# Minibinder edits against ER membrane protein complex subunit 2

The target was ER membrane protein complex subunit 2 from Mortierellaceae.

Target sequence: MGLPSEAISALVKYLDINYTDFEGWLQLADLYLDELTYAQAAFCMEEVLMLQPQNHIFHLKYAEILYTQDNFQLALKQFCRVVELCRDHVRGLYGIKMCASRLLKAAPSKDAAAATSHEDLEAMDLLATERLIALYGAPGAAAESSKVAATKWIEIQ

Starting binder: MSARERRKQKARELKAELLEILADIYAEYDVDPDNPDGLTEEEYRAAELILHIEYMIDTLEDII

Structure prediction before any mutation:
Amino acid sequence: MGLPSEAISALVKYLDINYTDFEGWLQLADLYLDELTYAQAAFCMEEVLMLQPQNHIFHLKYAEILYTQDNFQLALKQFCRVVELCRDHVRGLYGIKMCASRLLKAAPSKDAAAATSHEDLEAMDLLATERLIALYGAPGAAAESSKVAATKWIEIQ
Amino acid sequence: MSARERRKQKARELKAELLEILADIYAEYDVDPDNPDGLTEEEYRAAELILHIEYMIDTLEDII
Repeated sequence: MGLPSEAISALVKYLDINYTDFEGWLQLADLYLDELTYAQAAFCMEEVLMLQPQNHIFHLKYAEILYTQDNFQLALKQFCRVVELCRDHVRGLYGIKMCASRLLKAAPSKDAAAATSHEDLEAMDLLATERLIALYGAPGAAAESSKVAATKWIEIQ
Repeated sequence: MSARERRKQKARELKAELLEILADIYAEYDVDPDNPDGLTEEEYRAAELILHIEYMIDTLEDII
């Protein structure tokens, strides 16, 4: 069983019977990610989230896969879910800013008729920035330099 | 220098800055960001900051 397609096929058959084994779905997601098949990995994570809807770690993994697919609208929703479940989750907050930045830079707002408005995207970005700045109010010599570096990082994205 | 090359150079400079900050945090705090159990509030915030800096570095690698 050294071929990725054989491992995927075996796990798919296993999950057809053992469909409530979210760890199996996670394994299949990782196999698909190794093959750079992001749509299939995203489907696996949807199954994981149906079984474990309150786990911010799985919402984060799903959001990152969606981001890689350039699905910034859904990725944004999932990063927001991460922050709802884990208030000061820094990767979730940066995910919101990254998605908002990409959506604000995309085609004119008319293409986003079914999506988040520019005003809402700007509000989400501002709120995420305020929360991140509060975290960078942490102690130590690195606090100010980290804040400056984070600002530069946001601008490069 | 082209705009693309300028962006890559900015990413390299920022990565170097982030690595310096990361080193400063590790020098100040004796934390394992992958094992947050038993940390003070201050140590926990430092561990979270470490994870963020590492994430920022990873995204910059895609630009460089």

All structures and outcomes here were computed predictions, and none came from an experiment.

## Met56Val

The interaction made by the Met56Val candidate lost predicted strength against the starting design. The edit put a shorter, branched side chain in the binder's second helix. Neither version had a reliable pose on the target, so contacts could not explain the loss.

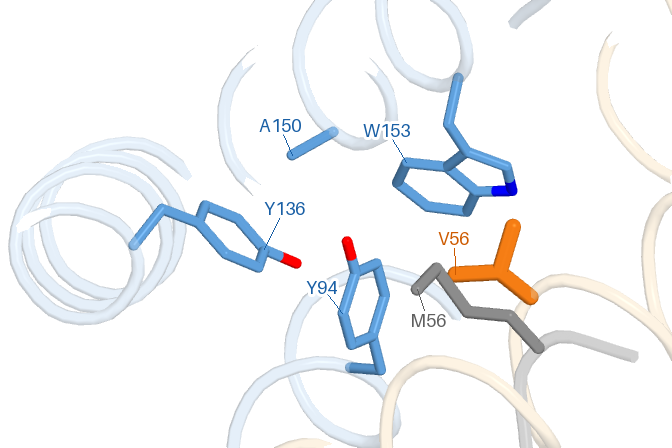
Met56Val is shown near target Tyr136, Ala150 and Trp153, with the old side chain gray, the new one orange and target residues blue. These views use one predicted model apiece and draw its polar contacts as dashes; some don't hold up in repeat predictions, and the text doesn't count them.

## Glu48Met

Once Glu48Met was made, the binder was predicted to grip the target far more tightly than the starting design. A credible pose emerged, with the second helix's new methionine against target Cys86, Asp88 and Leu135. Removing a negative charge near Asp88 and offering Leu135 a nonpolar partner may both have helped. This candidate became the current lead.

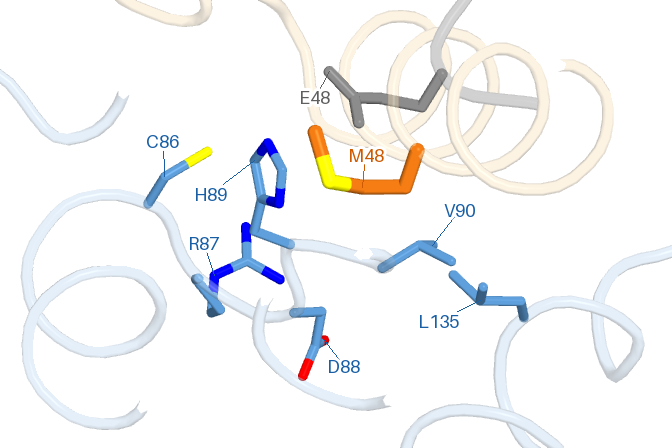
Glu48Met is shown with target Cys86, Asp88, Val90 and Leu135.

## Leu18Met, His52Tyr and Asp58Tyr

With Leu18Met, His52Tyr and Asp58Tyr together, the modelled interaction was strongly disfavoured relative to the current lead, and no dependable pose remained. Binder Leu18 had rested on target Ala149, and binder Asp58 had formed a salt bridge with target Arg91. Binder His52 had touched target Val90 and hydrogen-bonded to Tyr94 and Tyr136. Tyrosine could not replace the aspartate's charge, but no single edit could be blamed.

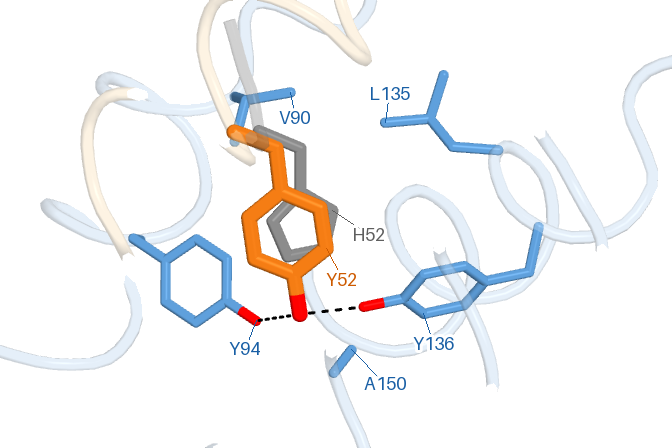
His52Tyr is shown with target Val90, Tyr94 and Tyr136.

## Met48Lys, Leu51Ile and Tyr55Phe

Met48Lys, Leu51Ile and Tyr55Phe rendered the binder far less potent in prediction than the current lead, leaving its placement uncertain. In the second helix, Leu51 had packed against target His89 and Val90, and Tyr55 against target Arg91, Tyr94 and Trp153. Lysine brought a charge to the position that had met target Leu135. That was a plausible cause, though it was never separated from the two conservative edits.

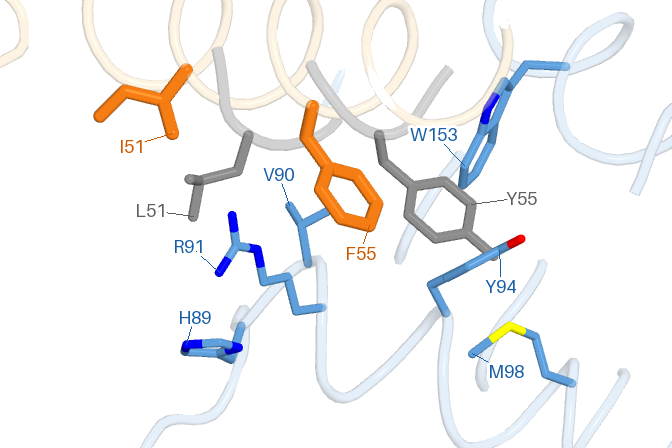
Tyr55Phe and Leu51Ile are shown with target His89, Val90, Arg91, Tyr94 and Trp153.

## Tyr44Gln

With Tyr44Gln introduced, predicted affinity fell sharply below that of the current lead. The tyrosine, early in the binder's second helix, had lain against target Arg87 and hydrogen-bonded to its backbone. The candidate had no reliable pose, suggesting that glutamine could not replace the ring's reach and flat surface.

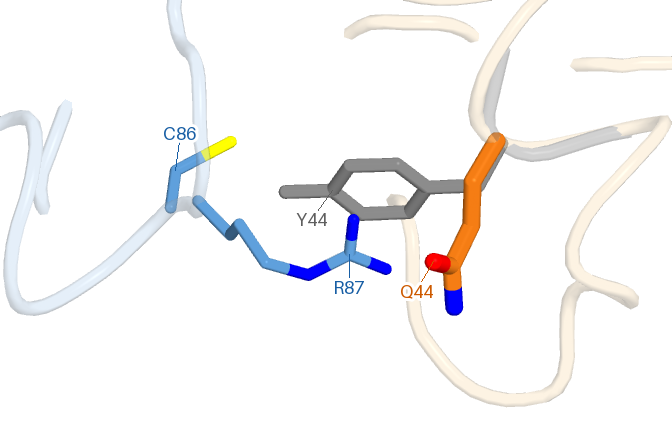
Tyr44Gln, overlaid on the earlier design's pose, is shown with target Cys86 and Arg87.

## Arg45Val

Predicted binding of the Arg45Val candidate was severely impaired compared with the current lead. The arginine had extended from the binder's second helix to Ala138 in a target loop, and without it the model could not settle on a pose. Valine is much shorter and less suited to helices, and either property may have mattered.

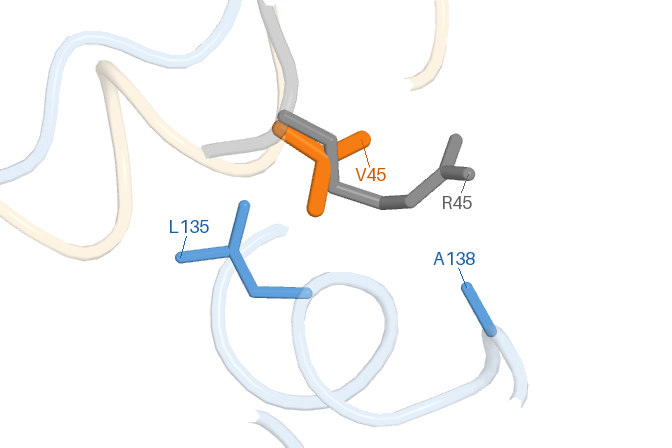
Arg45Val, overlaid on the earlier design's pose, is shown with target Leu135 and Ala138.

## Met48Gln

The Met48Gln candidate's interaction lost computed strength against the current lead. Glutamine kept the contact with target Leu135, traded Cys86 and Asp88 for His89 and Val90, and hydrogen-bonded to Val90's backbone. Among other shifts, the salt bridge to target Arg91 passed from binder Asp58 to Asp34. The new hydrogen bond apparently did not make up for losing methionine's nonpolar character.

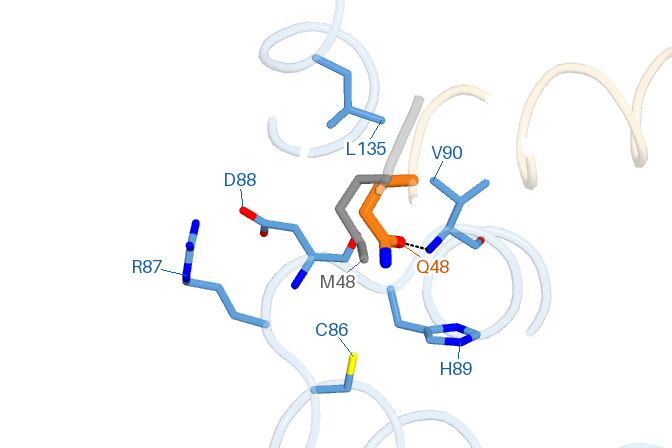
Met48Gln is shown with target Cys86, Asp88, His89, Val90 and Leu135.

## Leu18Arg

After Leu18Arg, the binder was expected to hold the target far more loosely than the current lead, and no convincing pose was found. The leucine, in the first helix, had packed against target Ala149. A long, charged side chain probably suited that small nonpolar surface poorly, and it may also have disturbed the binder's own packing.

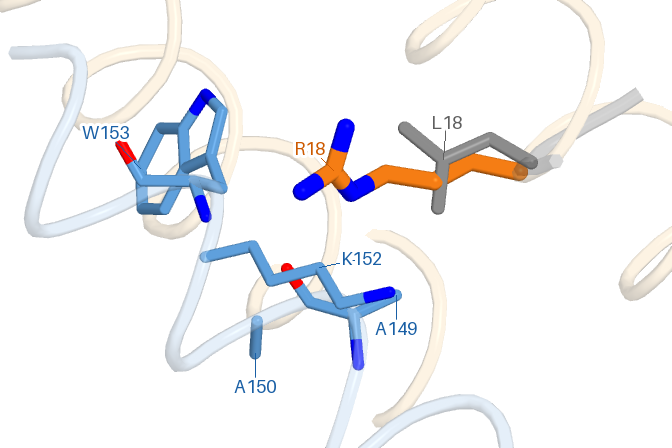
Leu18Arg, overlaid on the earlier design's pose, is shown with target Ala149, Lys152 and Trp153.

## Lys10Ala

Under Lys10Ala, the predicted interaction was favoured over that of the current lead. Both residues touched target Ile156 from the binder's first helix, so the contacts did not explain the gain. Alanine may have steadied the helix or spared Ile156 a charged neighbour. This candidate became the current lead, carrying Glu48Met and Lys10Ala.

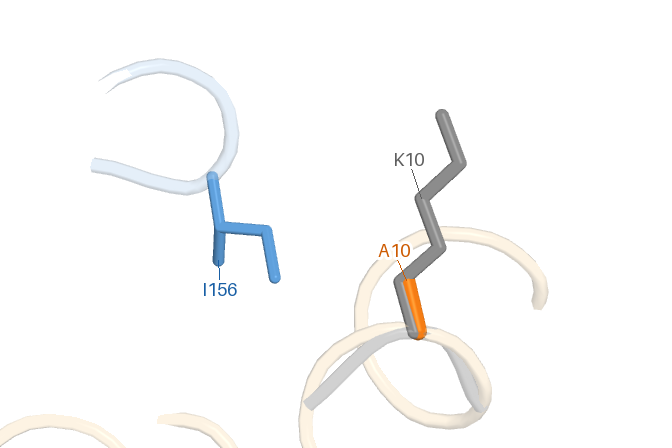
Lys10Ala is shown with target Ile156.

## Leu49Gln

Leu49Gln made the binder a much less potent predicted partner than the current lead. The leucine, in the second helix, had packed against target Ser146, which glutamine only grazed. Binder Met48 also lost target Leu135, and binder Tyr55 lost target Arg91. In this setting, the edit seemed to loosen the neighbouring packing without gaining a polar partner.

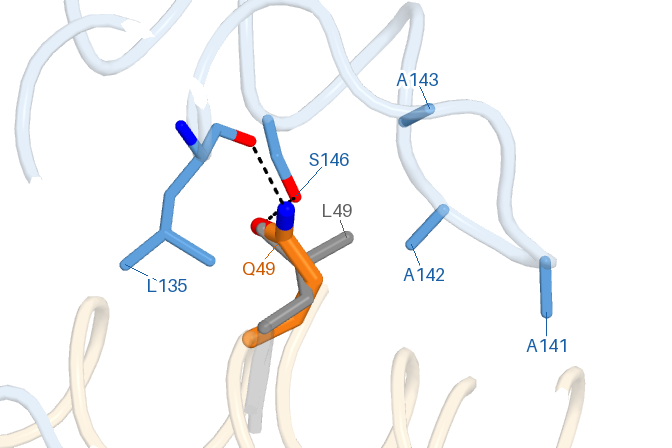
Leu49Gln is shown with target Leu135, Ala142 and Ser146.

## Leu14Tyr

With Leu14Tyr in place, computed affinity dropped far below that of the current lead, and the pose became unreliable. From the binder's first helix, the leucine had nestled among target Ala149, Lys152, Trp153 and Ile156. Tyrosine was probably too bulky and rigid for that largely nonpolar site.

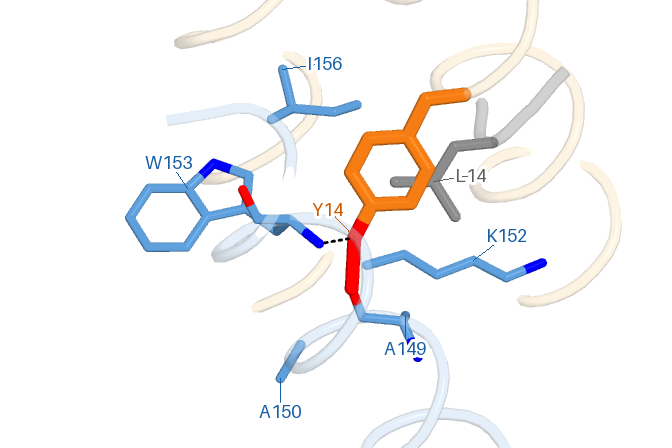
Leu14Tyr is shown with target Ala149, Lys152, Trp153 and Ile156.

## Leu49Gln, His52Trp and Tyr55Ile

The candidate combining Leu49Gln, His52Trp and Tyr55Ile showed improved predicted binding over the current lead. Binder Trp52 gave up histidine's hydrogen bonds to target Tyr94 and Tyr136 but still packed against both and Val90. It also reached target Leu132, Leu135 and Trp153, and hydrogen-bonded to Leu132's backbone. Binder Ile55 kept target Arg91 and Tyr94 while exchanging Trp153 for Val90.

Binder Gln49 now lay against target Gly137 and Ala138, with a hydrogen bond to Gly137's backbone. The binder's first helix gained contacts with target Ala138, Gly140 and Ser146, though a few others disappeared elsewhere. Since Leu49Gln alone had done badly, the gain evidently needed one or both of the other edits. All three were carried forward into the new current lead.

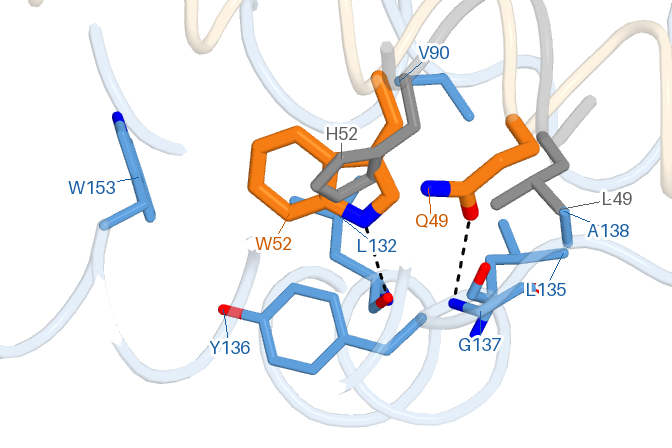
His52Trp and Leu49Gln are shown with target Val90, Leu132, Leu135, Tyr136, Gly137 and Trp153.

## Glu17Thr

The Glu17Thr candidate's interaction was computed to be weaker than the current lead's. The glutamate, in the binder's first helix, had formed a salt bridge with target Lys152, whereas the short, neutral threonine made no lasting target contact. A new hydrogen bond from binder Arg45 to target Ala134's backbone apparently did not compensate.

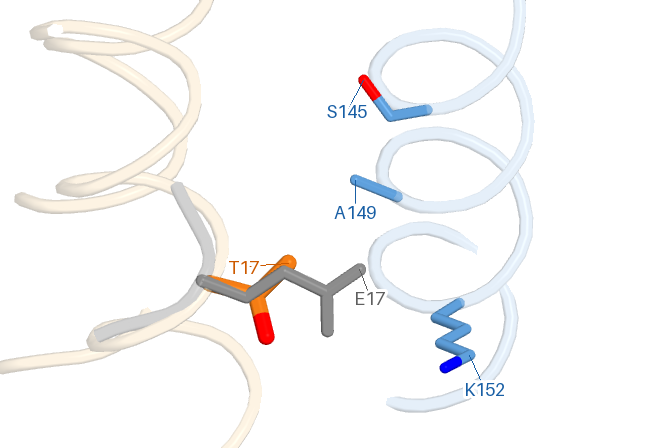
Glu17Thr is shown with target Ser145, Ala149 and Lys152.

## Glu41Asp, Gln49Ile and Trp52Leu

Once Glu41Asp, Gln49Ile and Trp52Leu were made, the modelled grip was far looser than the current lead's. The shorter binder Asp41 lost the salt bridge to target Arg87. Binder Ile49 touched target Leu135 through Ala138 but could not make glutamine's hydrogen bond. Binder Leu52 kept only target Val90 and Tyr136 of tryptophan's many partners. Each loss could have contributed, and a new salt bridge from binder Asp34 to target Arg91 did not offset them.

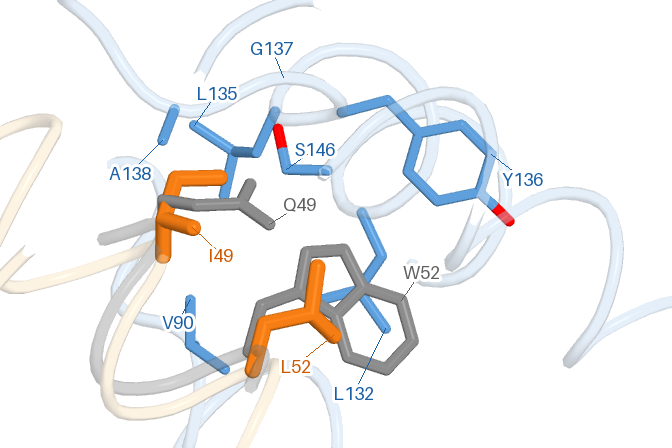
Trp52Leu and Gln49Ile are shown with target Val90, Leu132, Leu135, Tyr136 and Gly137.

## Gln49Glu

Under Gln49Glu, the predicted interaction was heavily disfavoured against the current lead, with no trustworthy pose. Glutamate has nearly glutamine's shape but is charged and lacks its side-chain hydrogen bond donor. If the binder's glutamine had been donating to the backbone carbonyl of target Gly137, the edit would have turned that attraction into repulsion.

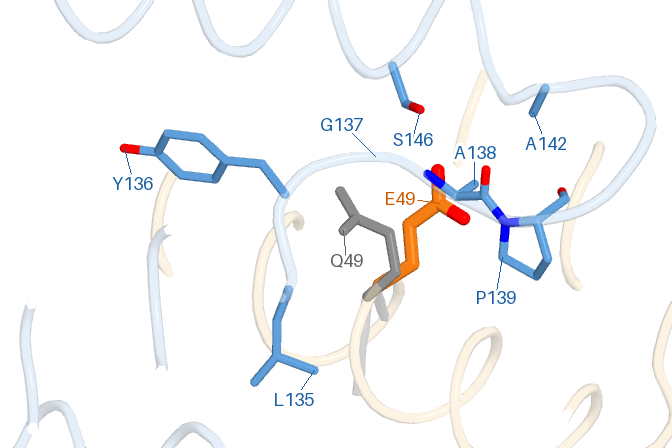
Gln49Glu, overlaid on the earlier design's pose, is shown with target Tyr136, Gly137 and Ala138.

## Ala10Lys, Ile21Leu and Met56Phe

Ala10Lys, Ile21Leu and Met56Phe left the binder far less potent in prediction than the current lead, and without a dependable pose. Binder Ala10 had touched target Ile156, and binder Ile21 had met target Ser145 and Ser146. Binder Met56 had fitted among target Tyr136, Ala150 and Trp153, where a rigid ring may have been crowded. Restoring the lysine also undid an earlier gain, but the three effects could not be separated.

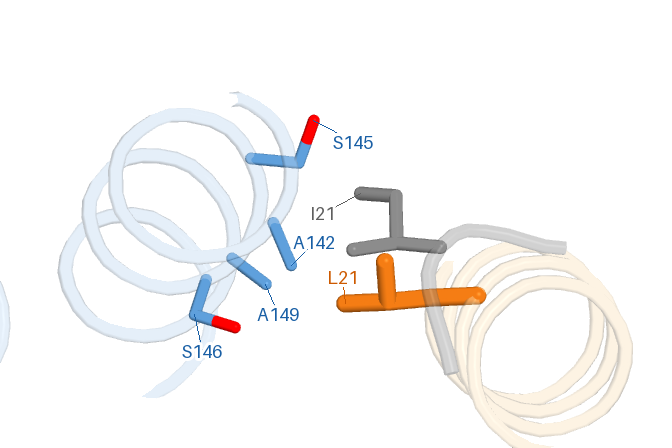
Ile21Leu is shown with target Ala142, Ser145, Ser146 and Ala149.

## The best design

The best design carried Lys10Ala, Glu48Met, Leu49Gln, His52Trp and Tyr55Ile. It had a confidently modelled interface and was predicted to bind far better than the starting design.

Final binder: MSARERRKQAARELKAELLEILADIYAEYDVDPDNPDGLTEEEYRAAMQILWIEIMIDTLEDII

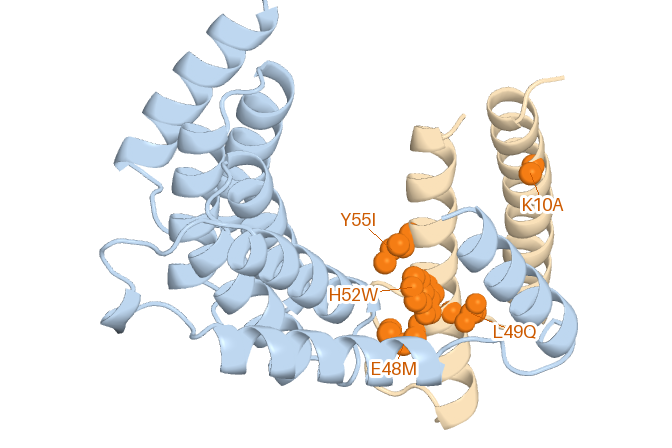
The final complex is shown with the target pale blue, the binder pale orange and side chains that differ from the start as orange spheres.

## What the target wanted from a binder

The predictions favoured a hydrophobic centre built on the binder's second helix. Trp52 spanned target Val90, Tyr94, Leu132, Leu135, Tyr136 and Trp153, flanked by binder Met48, Leu51, Ile55 and Met56. Methionine outperformed glutamate and glutamine at binder position 48, and valine at 56. In the first helix, Leu14 suited the patch around target Trp153 and Ile156, with leucine also preferred at 18 and alanine at 10.

Around that centre, the predictions favoured side chains able to reach specific partners. Binder Glu17 paired with target Lys152, while binder Glu41 and Tyr44 engaged target Arg87. Binder Arg45 and Gln49 met the target loop at Gly137, although Gln49 was only seen to work alongside Trp52 and Ile55.

The changes to avoid, on these predictions, were a bulky ring at binder position 14, arginine at 18, glutamate at 48 or 49, and shorter replacements for Glu17, Tyr44 or Arg45.